Q: How does an antibody hold a surface where acidic and basic side chains lie among exposed hydrophobic ones? Charges need partners or water, while greasy groups tend to seek cover. This site, on a DUF1488 domain-containing protein from Gammaproteobacteria, has both, and the binder is an antibody Fv.

The target sequence is: MEFEDAASWDDKFSGVKFAAKAAGKRYIFAVSRSALIDFFQTADTKEQAFLNFEENRSRFERLATRRVVEEKLPHDDGPIVITYLICIEYQL

The starting design is: VH: QVQLVQSGAEVKKPGSSVKVSCKASGGSSRLRYSHWVRQAPGQGLEWMGEIDLTSGDTDYNQRFKGRVTITADESTSTAYMELSSLRSEDTAVYYCARTYGPRRSGPILIWGQGTLVTVSS VL: DIVMTQTPLSLSVTPGQPASISCRSSQSLEDSGNEIYLHWYLQKPGQSPQLLIYEGPFRLSGVPDRFSGSGSGTDFTLKISRVEAEDVGVYYCMQTYQSPETFGQGTKLEIK

Backbone model:
């Protein structure tokens, strides 16, 4: 998968969105605030959650790739959400 | 994978106490909260309380009016629930369960096999 | 205490047909960050409860994609797009928004 450089906070979702392309399809991923805060055990702020994502971006990109491939997830059924339990299962 | 194994079934008389054990195998530091949930025959699920395994802090359902005590022994990876002043209405299957993550508000993920406690005269 | 009300309490479904279970809470289960503290469990005959869907719509890994959760605020729905024989049991919603944690009454799913 080829990941886009941009990542942004989504206030409605309360978490970080990022995207990738593969085989002409665009996938949107969303990491929940609770995943970012609970997994890294940091202060529960939007700013800290975003820093947790940015500092660990390659790990989230690898996890996102694994999820799409192993679960055969579609690109067009809304964002692929990465929760705390997903981080545990995929050994982030 | 973590598994929760509970002590065996018990038959108790009214007014006595019961203590159910719950041993975790394959422990994980990310399993922070231990819960106890009961189910009377043919009835739904009722949350009894929890213990924070890192601090020892407890939170109890006030419905039990102080009859419930939840403890844990980290050296044996075992949690305990004691219910005192037993009544026939306390006849139920008692489940231990665990939440992943540091938050008490997370979903219960892992359940023990249940322990039948029968209270009869 | 937050009261959780499930409907229906029992339903009988022909294999391959959809099923829908409603859960209503006496107060909102969303926090100011839009996180949802509503979870769905299945208790198969003779077994302990097992988690299906958590924190609103999120499906636990290994749960078939015919199961979906939706809803917000006080109204939540579990749907099974095509019921199979292995889906038989009692379904519970549970809130973890505030202590004491509470469950719905359960919905018994049977095959017609």
């Amino acid at each position: 998968m080829e990941f886009e450089d941009a990542a942004s906070w989504d206030d409605k979702f309360s978490g970080v969105k990022f995207a990738a392309k593969a085989a002409g399809k665009r996938y949107i991923f969303a990491v929940s605030r609770s995943a970012l805060i609970d997994f890294f055990q940091t202060a529960d702020t939007k700013e800290q959650a975003f820093l947790n994502f940015e500092e660990n971006r390659s790990r989230f990109e690898r996890l996102a790739t694994r999820r799409v491939v192993e679960e055969k997830l579609p690109h067009d059924d809304g964002p692929i959400v990465i929760t705390y339990l997903i981080c545990i299962e995929y050994q982030l | 994978q973590v598994q929760l194994v509970q002590s065996g079934a018990e038959v108790k008389k009214p007014g006595s106490s019961v203590k159910v054990s719950c041993k975790a195998s394959g422990g994980s530091s990310r399993l922070r909260y231990s819960h106890w949930v009961r189910q009377a025959p043919g009835q739904g699920l009722e949350w009894m309380g929890e213990i924070d395994l890192t601090s020892g802090d407890t939170d109890y359902n006030q419905r039990f009016k102080g009859r419930v005590t939840i403890t844990a022994d980290e050296s044996t990876s075992t949690a305990y629930m004691e219910l005192s002043s037993l009544r026939s209405e306390d006849t139920a299957v008692y489940y231990c369960a665990r939440t992943y993550g540091p938050r008490r508000s997370g979903p219960i993920l892992i359940w023990g096999q249940g322990t039948l406690v029968t209270v009869s005269s | 205490d937050i009261v959780m009300t499930q409907t229906p309490l029992s339903l009988s479904v022909t294999p391959g047909q959809p099923a829908s279970i409603s859960c209503r809470s006496s107060q909102s289960l969303e926090d100011s960050g839009n996180e949802i503290y509503l979870h769905w469990y299945l208790q198969k005959p003779g077994q302990s409860p097992q988690l299906l869907i958590y924190e609103g719509p999120f499906r636990l890994s290994g749960v078939p994609d015919r199961f979906s959760g939706s809803g917000s605020g006080t109204d939540f729905t579990l749907k099974i797009s095509r019921v199979e024989a292995e889906d038989v049991g009692v379904y519970y919603c549970m809130q973890t928004y505030q202590s004491p944690e509470t469950f719905g009454q359960g919905t018994k799913l049977e095959i017609k």

A: Comparing variants helps sort out those demands. Every structure and effect on binding here is computed by a predictive model, not measured. H: and L: mark the binder's heavy and light chains, and target residues have no prefix. Numbering is sequential along each chain, without an antibody scheme. Each trial is compared with the baseline, the best design so far.

Q: Trial 1 is L:Y54R. This framework tyrosine hydrogen-bonds to T83 and rests against T83 and L85. Would the change hurt the binder's grip?

A: Yes, it would greatly weaken predicted binding. The model cannot place the variant reliably, so its contacts are unknown. A flexible, charged arginine is probably a poor substitute for a ring that covers hydrophobic surface while presenting a hydroxyl.

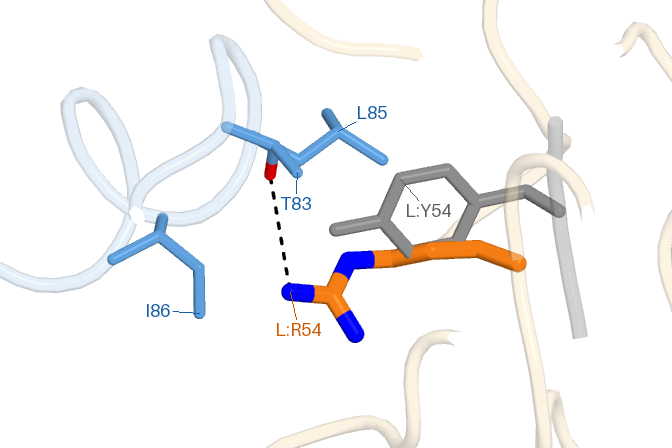
L:Y54R is shown with the old side chain gray, the new one orange, and target residues T83, L85 and I86 blue. In every panel, a dashed line is a polar contact in that particular model; the text counts only contacts that most of the models share.

Q: Trial 2 is H:R103Y + L:Y54L, replacing that tyrosine and a CDR-H3 arginine that lies against D38 in a salt bridge. Does it leave binding intact?

A: No, it severely impairs modelled binding, and no dependable pose emerges. Tyrosine lacks the charge for D38 and leucine lacks the hydroxyl for T83, so either change could be responsible.

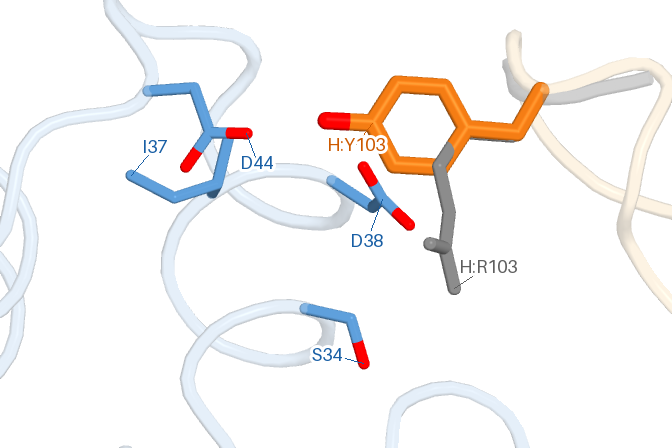
H:R103Y is laid onto the earlier design's pose, beside target residues S34, I37, D38 and D44.

Q: Trial 3 is L:D31S + L:Y54T. The aspartate, in CDR-L1, forms a salt bridge with R33, and the tyrosine covers T83 and L85. Which way does binding move?

A: Steeply downward in the prediction, with the binding geometry unresolved. Removing a charge and a ring together may weaken two parts of the interface, but their shares cannot be separated.

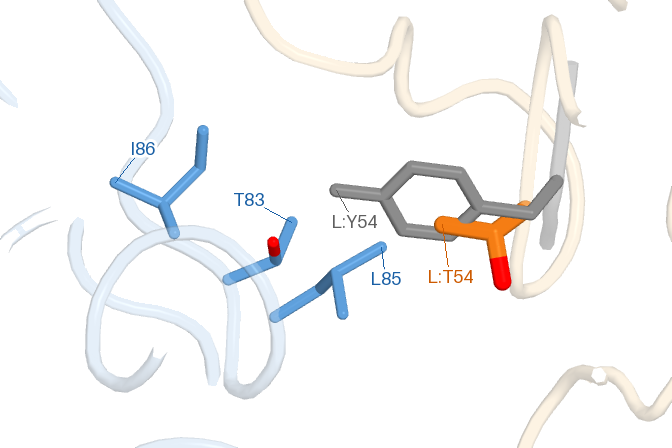
L:Y54T is shown with target residues T83, L85 and I86.

Q: Trial 4 is H:R103L alone, replacing the partner of D38. Would it loosen the binder's hold?

A: Yes, binding is expected to be far weaker, and again there is no trustworthy pose. Leucine offers hydrocarbon but no positive charge, which suggests that pairing with the D38 carboxylate matters.

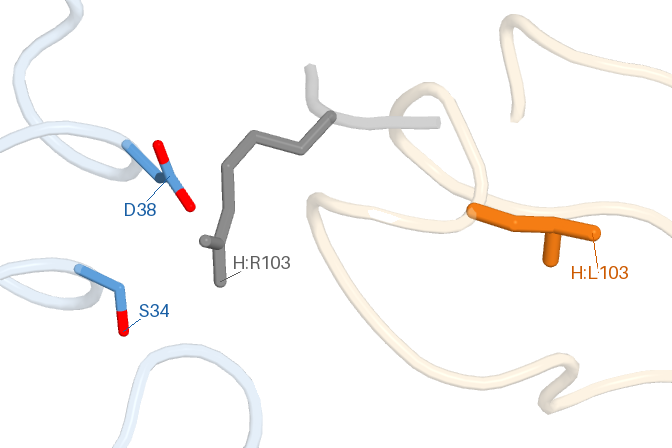
H:R103L is overlaid on the earlier design's pose, with target residues S34 and D38.

Q: Trial 5 is H:R30F, in CDR-H1, where the arginine leans on F39 and I88. Is binding preserved?

A: Yes, predicted binding is essentially untouched, and the starting design remains the baseline. Phenylalanine keeps the I88 contact and loses F39. Its ring may suit the hydrophobic I88 well enough to offset that loss.

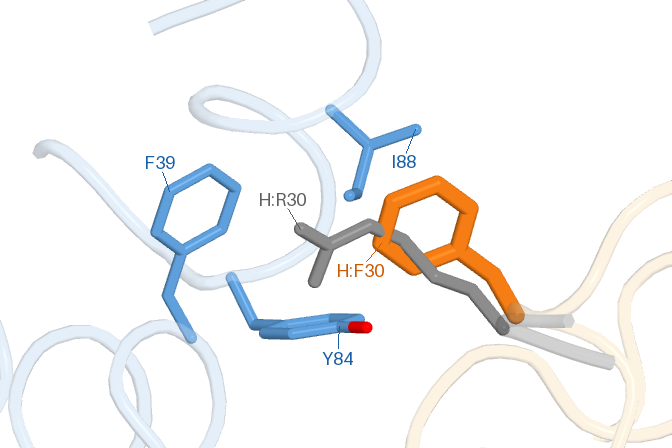
H:R30F is shown with target residues F39, Y84 and I88.

Q: Trial 6 is L:G33Y. This CDR-L1 glycine makes a backbone hydrogen bond to S14. In which direction, if any, does binding shift?

A: Upward: computed binding improves, and this variant becomes the baseline. Tyrosine keeps the backbone bond and adds packing against the target's R33, although L:E35 loses its hydrogen bond to the S34 backbone. Aromatic rings often sit favorably against arginine, which may explain the gain.

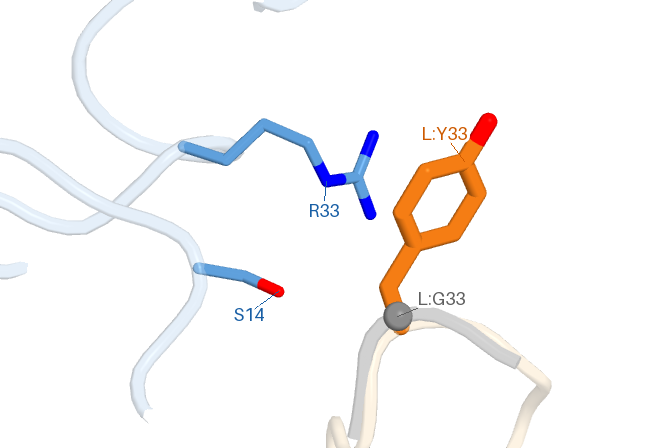
L:G33Y is shown with target residues S14 and R33.

Q: Trial 7 is L:Y33W + L:L60F. The tyrosine contacts S14 and R33, while the CDR-L2 leucine only grazes L85. Would the pair hurt the grip?

A: No, it is predicted to improve it, and both changes enter the baseline. Tryptophan retains the backbone bond and spreads across S14, R33 and K46, while phenylalanine settles against L85. L:E35 also hydrogen-bonds to both the backbone and side chain of S34. The larger side chains plausibly cover more target surface, though neither can be credited alone.

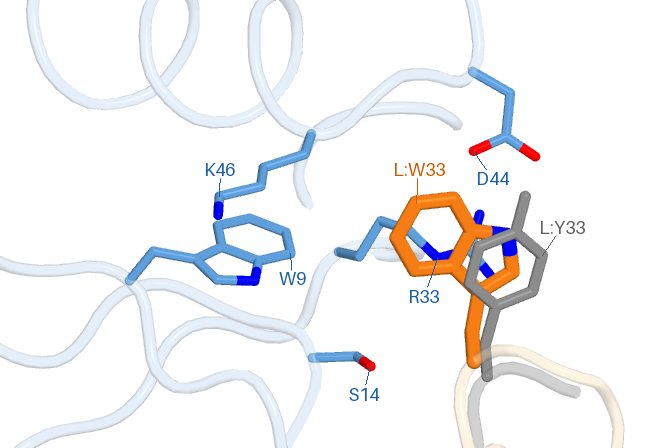
L:Y33W is shown with target residues W9, S14, R33, D44 and K46.

Q: Trial 8 is L:E35D, shortening the CDR-L1 glutamate that makes those S34 bonds and a salt bridge with R33. Does it leave binding intact?

A: Yes, modelled binding is about the same, and the baseline keeps glutamate. Aspartate preserves the salt bridge but gives up both S34 bonds, so those bonds appear to add little.

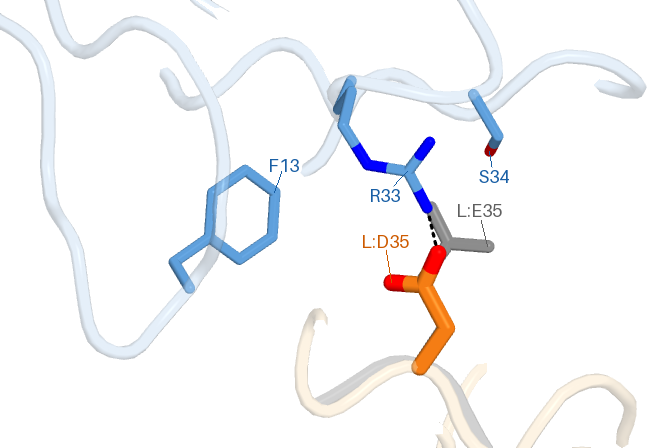
L:E35D is shown with target residues F13, R33 and S34.

Q: Trial 9 is L:Y54I, at the tyrosine that meets T83 and L85. Which way does binding go?

A: Sharply downward, according to the model, which finds no reliable placement. Since isoleucine and arginine both fare badly, hydrophobicity or hydrogen bonding alone seems insufficient. The site may need tyrosine's flat shape, perhaps together with its hydroxyl.

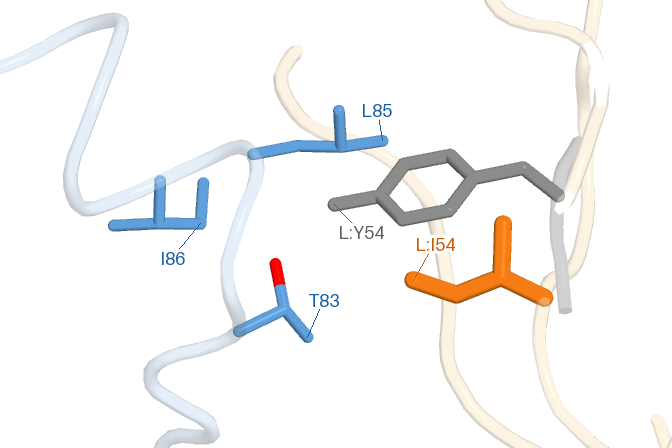
L:Y54I is shown with target residues T83, L85 and I86.

Q: Trial 10 is H:G101N + L:W33I. The CDR-H3 glycine hydrogen-bonds through its backbone to Y84, and the tryptophan covers S14, R33 and K46. Would this weaken the hold?

A: Yes, predicted binding falls a long way. Asparagine loses the Y84 bond and merely brushes D38, while isoleucine retains only the R33 contact. H:L109 gains packing against L85, but that probably cannot repay the losses in two loops.

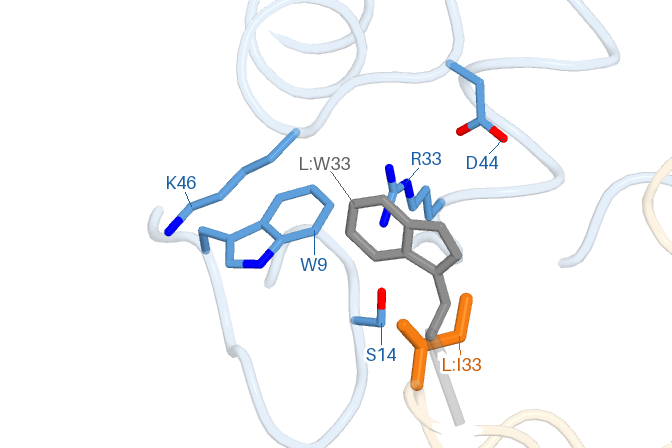
L:W33I is shown with target residues W9, S14, R33, D44 and K46.

Q: Trial 11, H:G101M + L:W33S, replaces the same partners of Y84 and the surface around S14. Does binding hold up?

A: No, computed binding is badly impaired. Serine keeps the S14 backbone bond and hydrogen-bonds to R33, but lacks tryptophan's packing. Methionine skims D38 and Y84 without the backbone bond. Elsewhere, L:F60 loses its packing on L85, and H:R103 is no longer near the like-charged R33. The CDR-H3 loop may need glycine's small size or flexibility, but both trials at that position also remove tryptophan.

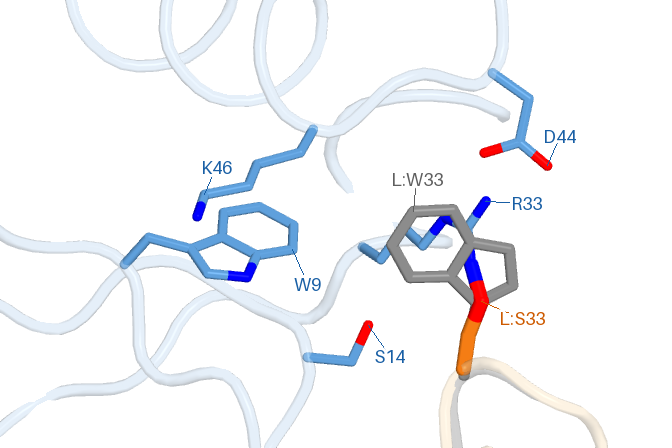
L:W33S is shown with target residues W9, S14, R33, D44 and K46.

Q: Trial 12 is H:R103Y + L:E35D. The arginine pairs with D38 while lying near R33, and the glutamate bonds to R33 and S34. What is the direction of any effect?

A: Downward: predicted binding deteriorates greatly. Tyrosine lies against S34, Y84 and L85, and aspartate keeps only the R33 bridge. H:R104 takes over the D38 salt bridge, adds a backbone bond to it and approaches R33. Meanwhile H:G101 loses its Y84 bond and H:P102 its D38 contact. Because L:E35D alone is roughly neutral, H:R103Y is the likely cause, perhaps by rearranging the loop.

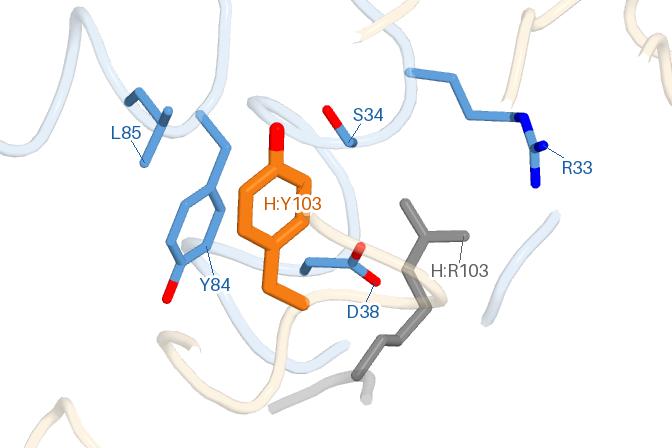
H:R103Y is shown with target residues R33, S34, D38, Y84 and L85.

Q: Trial 13 is H:R30F + H:P102I. The arginine touches F39 and I88, and the CDR-H3 proline sits against D38 and Y84. Would these changes hurt the grip?

A: Yes, the modelled grip is much weaker. Phenylalanine again holds only I88, while isoleucine keeps D38 and trades Y84 for Q41. H:R30F makes little difference in the starting design, so suspicion falls on losing proline, whose ring may set the loop's shape.

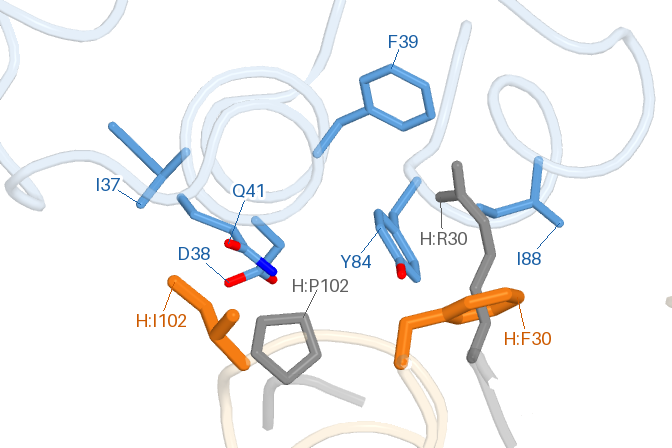
H:R30F + H:P102I is shown with target residues including D38, F39, Q41, Y84 and I88.

Q: Trial 14 is H:R30M, at the same contact with F39 and I88. Is binding left intact?

A: No, it is predicted to weaken. Methionine keeps I88 and loses F39, just as phenylalanine does, so the contacts do not explain their different outcomes. The two are also compared with different baselines.

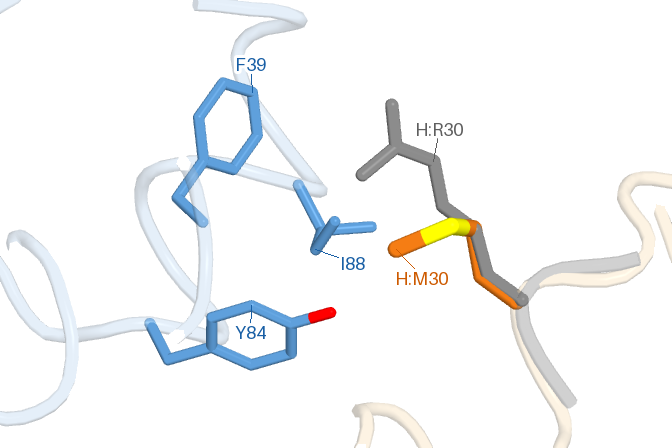
H:R30M is shown with target residues F39, Y84 and I88.

Q: Trial 15 is L:E55T + L:F58S, both in CDR-L2. The glutamate scarcely reaches T83, and the phenylalanine covers V81 and T83. Which way does binding move?

A: Far downward in the model. Threonine makes no lasting contact, serine only brushes T83, and L:E35 loses its bond to the S34 backbone. Uncovering V81 and T83 is the likeliest cost, although the two changes are not separated.

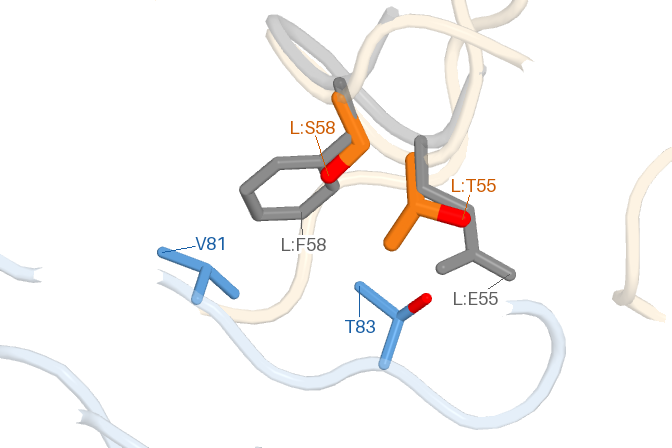
L:E55T + L:F58S is shown with target residues V81 and T83.

Q: Trial 16 is H:L109T, at a CDR-H3 leucine in marginal contact with L85. Would it hurt the binder's hold?

A: No, it is expected to improve it, and the change joins the baseline. Threonine packs against L85, while L:E35 gives up its bond to the S34 backbone. A shorter side chain, branched near the backbone, may fit this spot more comfortably.

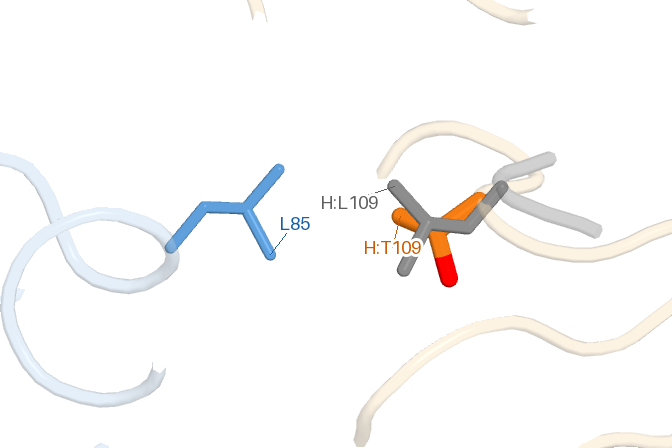
H:L109T is shown with target residue L85.

Q: Which design is best overall?

A: The one carrying L:G33W + L:L60F + H:L109T relative to the start. It is predicted to bind far better than the starting design, and its interface is modelled with confidence.

Its sequence is: VH: QVQLVQSGAEVKKPGSSVKVSCKASGGSSRLRYSHWVRQAPGQGLEWMGEIDLTSGDTDYNQRFKGRVTITADESTSTAYMELSSLRSEDTAVYYCARTYGPRRSGPITIWGQGTLVTVSS VL: DIVMTQTPLSLSVTPGQPASISCRSSQSLEDSWNEIYLHWYLQKPGQSPQLLIYEGPFRFSGVPDRFSGSGSGTDFTLKISRVEAEDVGVYYCMQTYQSPETFGQGTKLEIK

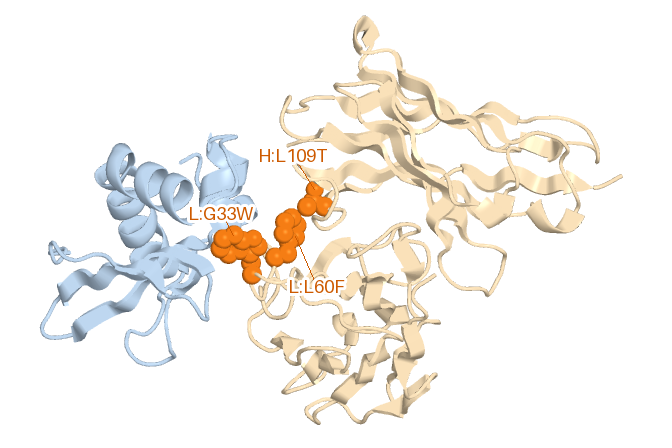
The whole final complex is shown with the target pale blue, the binder pale orange, and side chains that differ from the start as orange spheres.

Q: What does this target want from a binder?

A: The predictions favor aromatic cover over V81, T83 and L85, most clearly from L:Y54 with its hydrogen bond to T83. L:F58 and L:F60 extend that cover, though their evidence comes from paired changes. H:Y100 lies across Y84, L85 and I88 but is never varied. Beside L85, compact H:T109 is preferred to leucine. Near S14 and R33, the predictions favor a large ring, with L:W33 also reaching W9 in the final model.

They also favor matched charges: H:R103 for D38, and the acids L:D31 and L:E35 for R33, with aspartate tolerated in place of the glutamate. Near F39 and I88, H:R30 serves, with phenylalanine a possible substitute and methionine a poorer one.

The changes to avoid, on these predictions, are replacing L:Y54 or H:R103 and, less certainly, removing the rings of L:W33 or L:F58 or disturbing H:G101 and H:P102. The hydrogen bonds to S34 appear dispensable.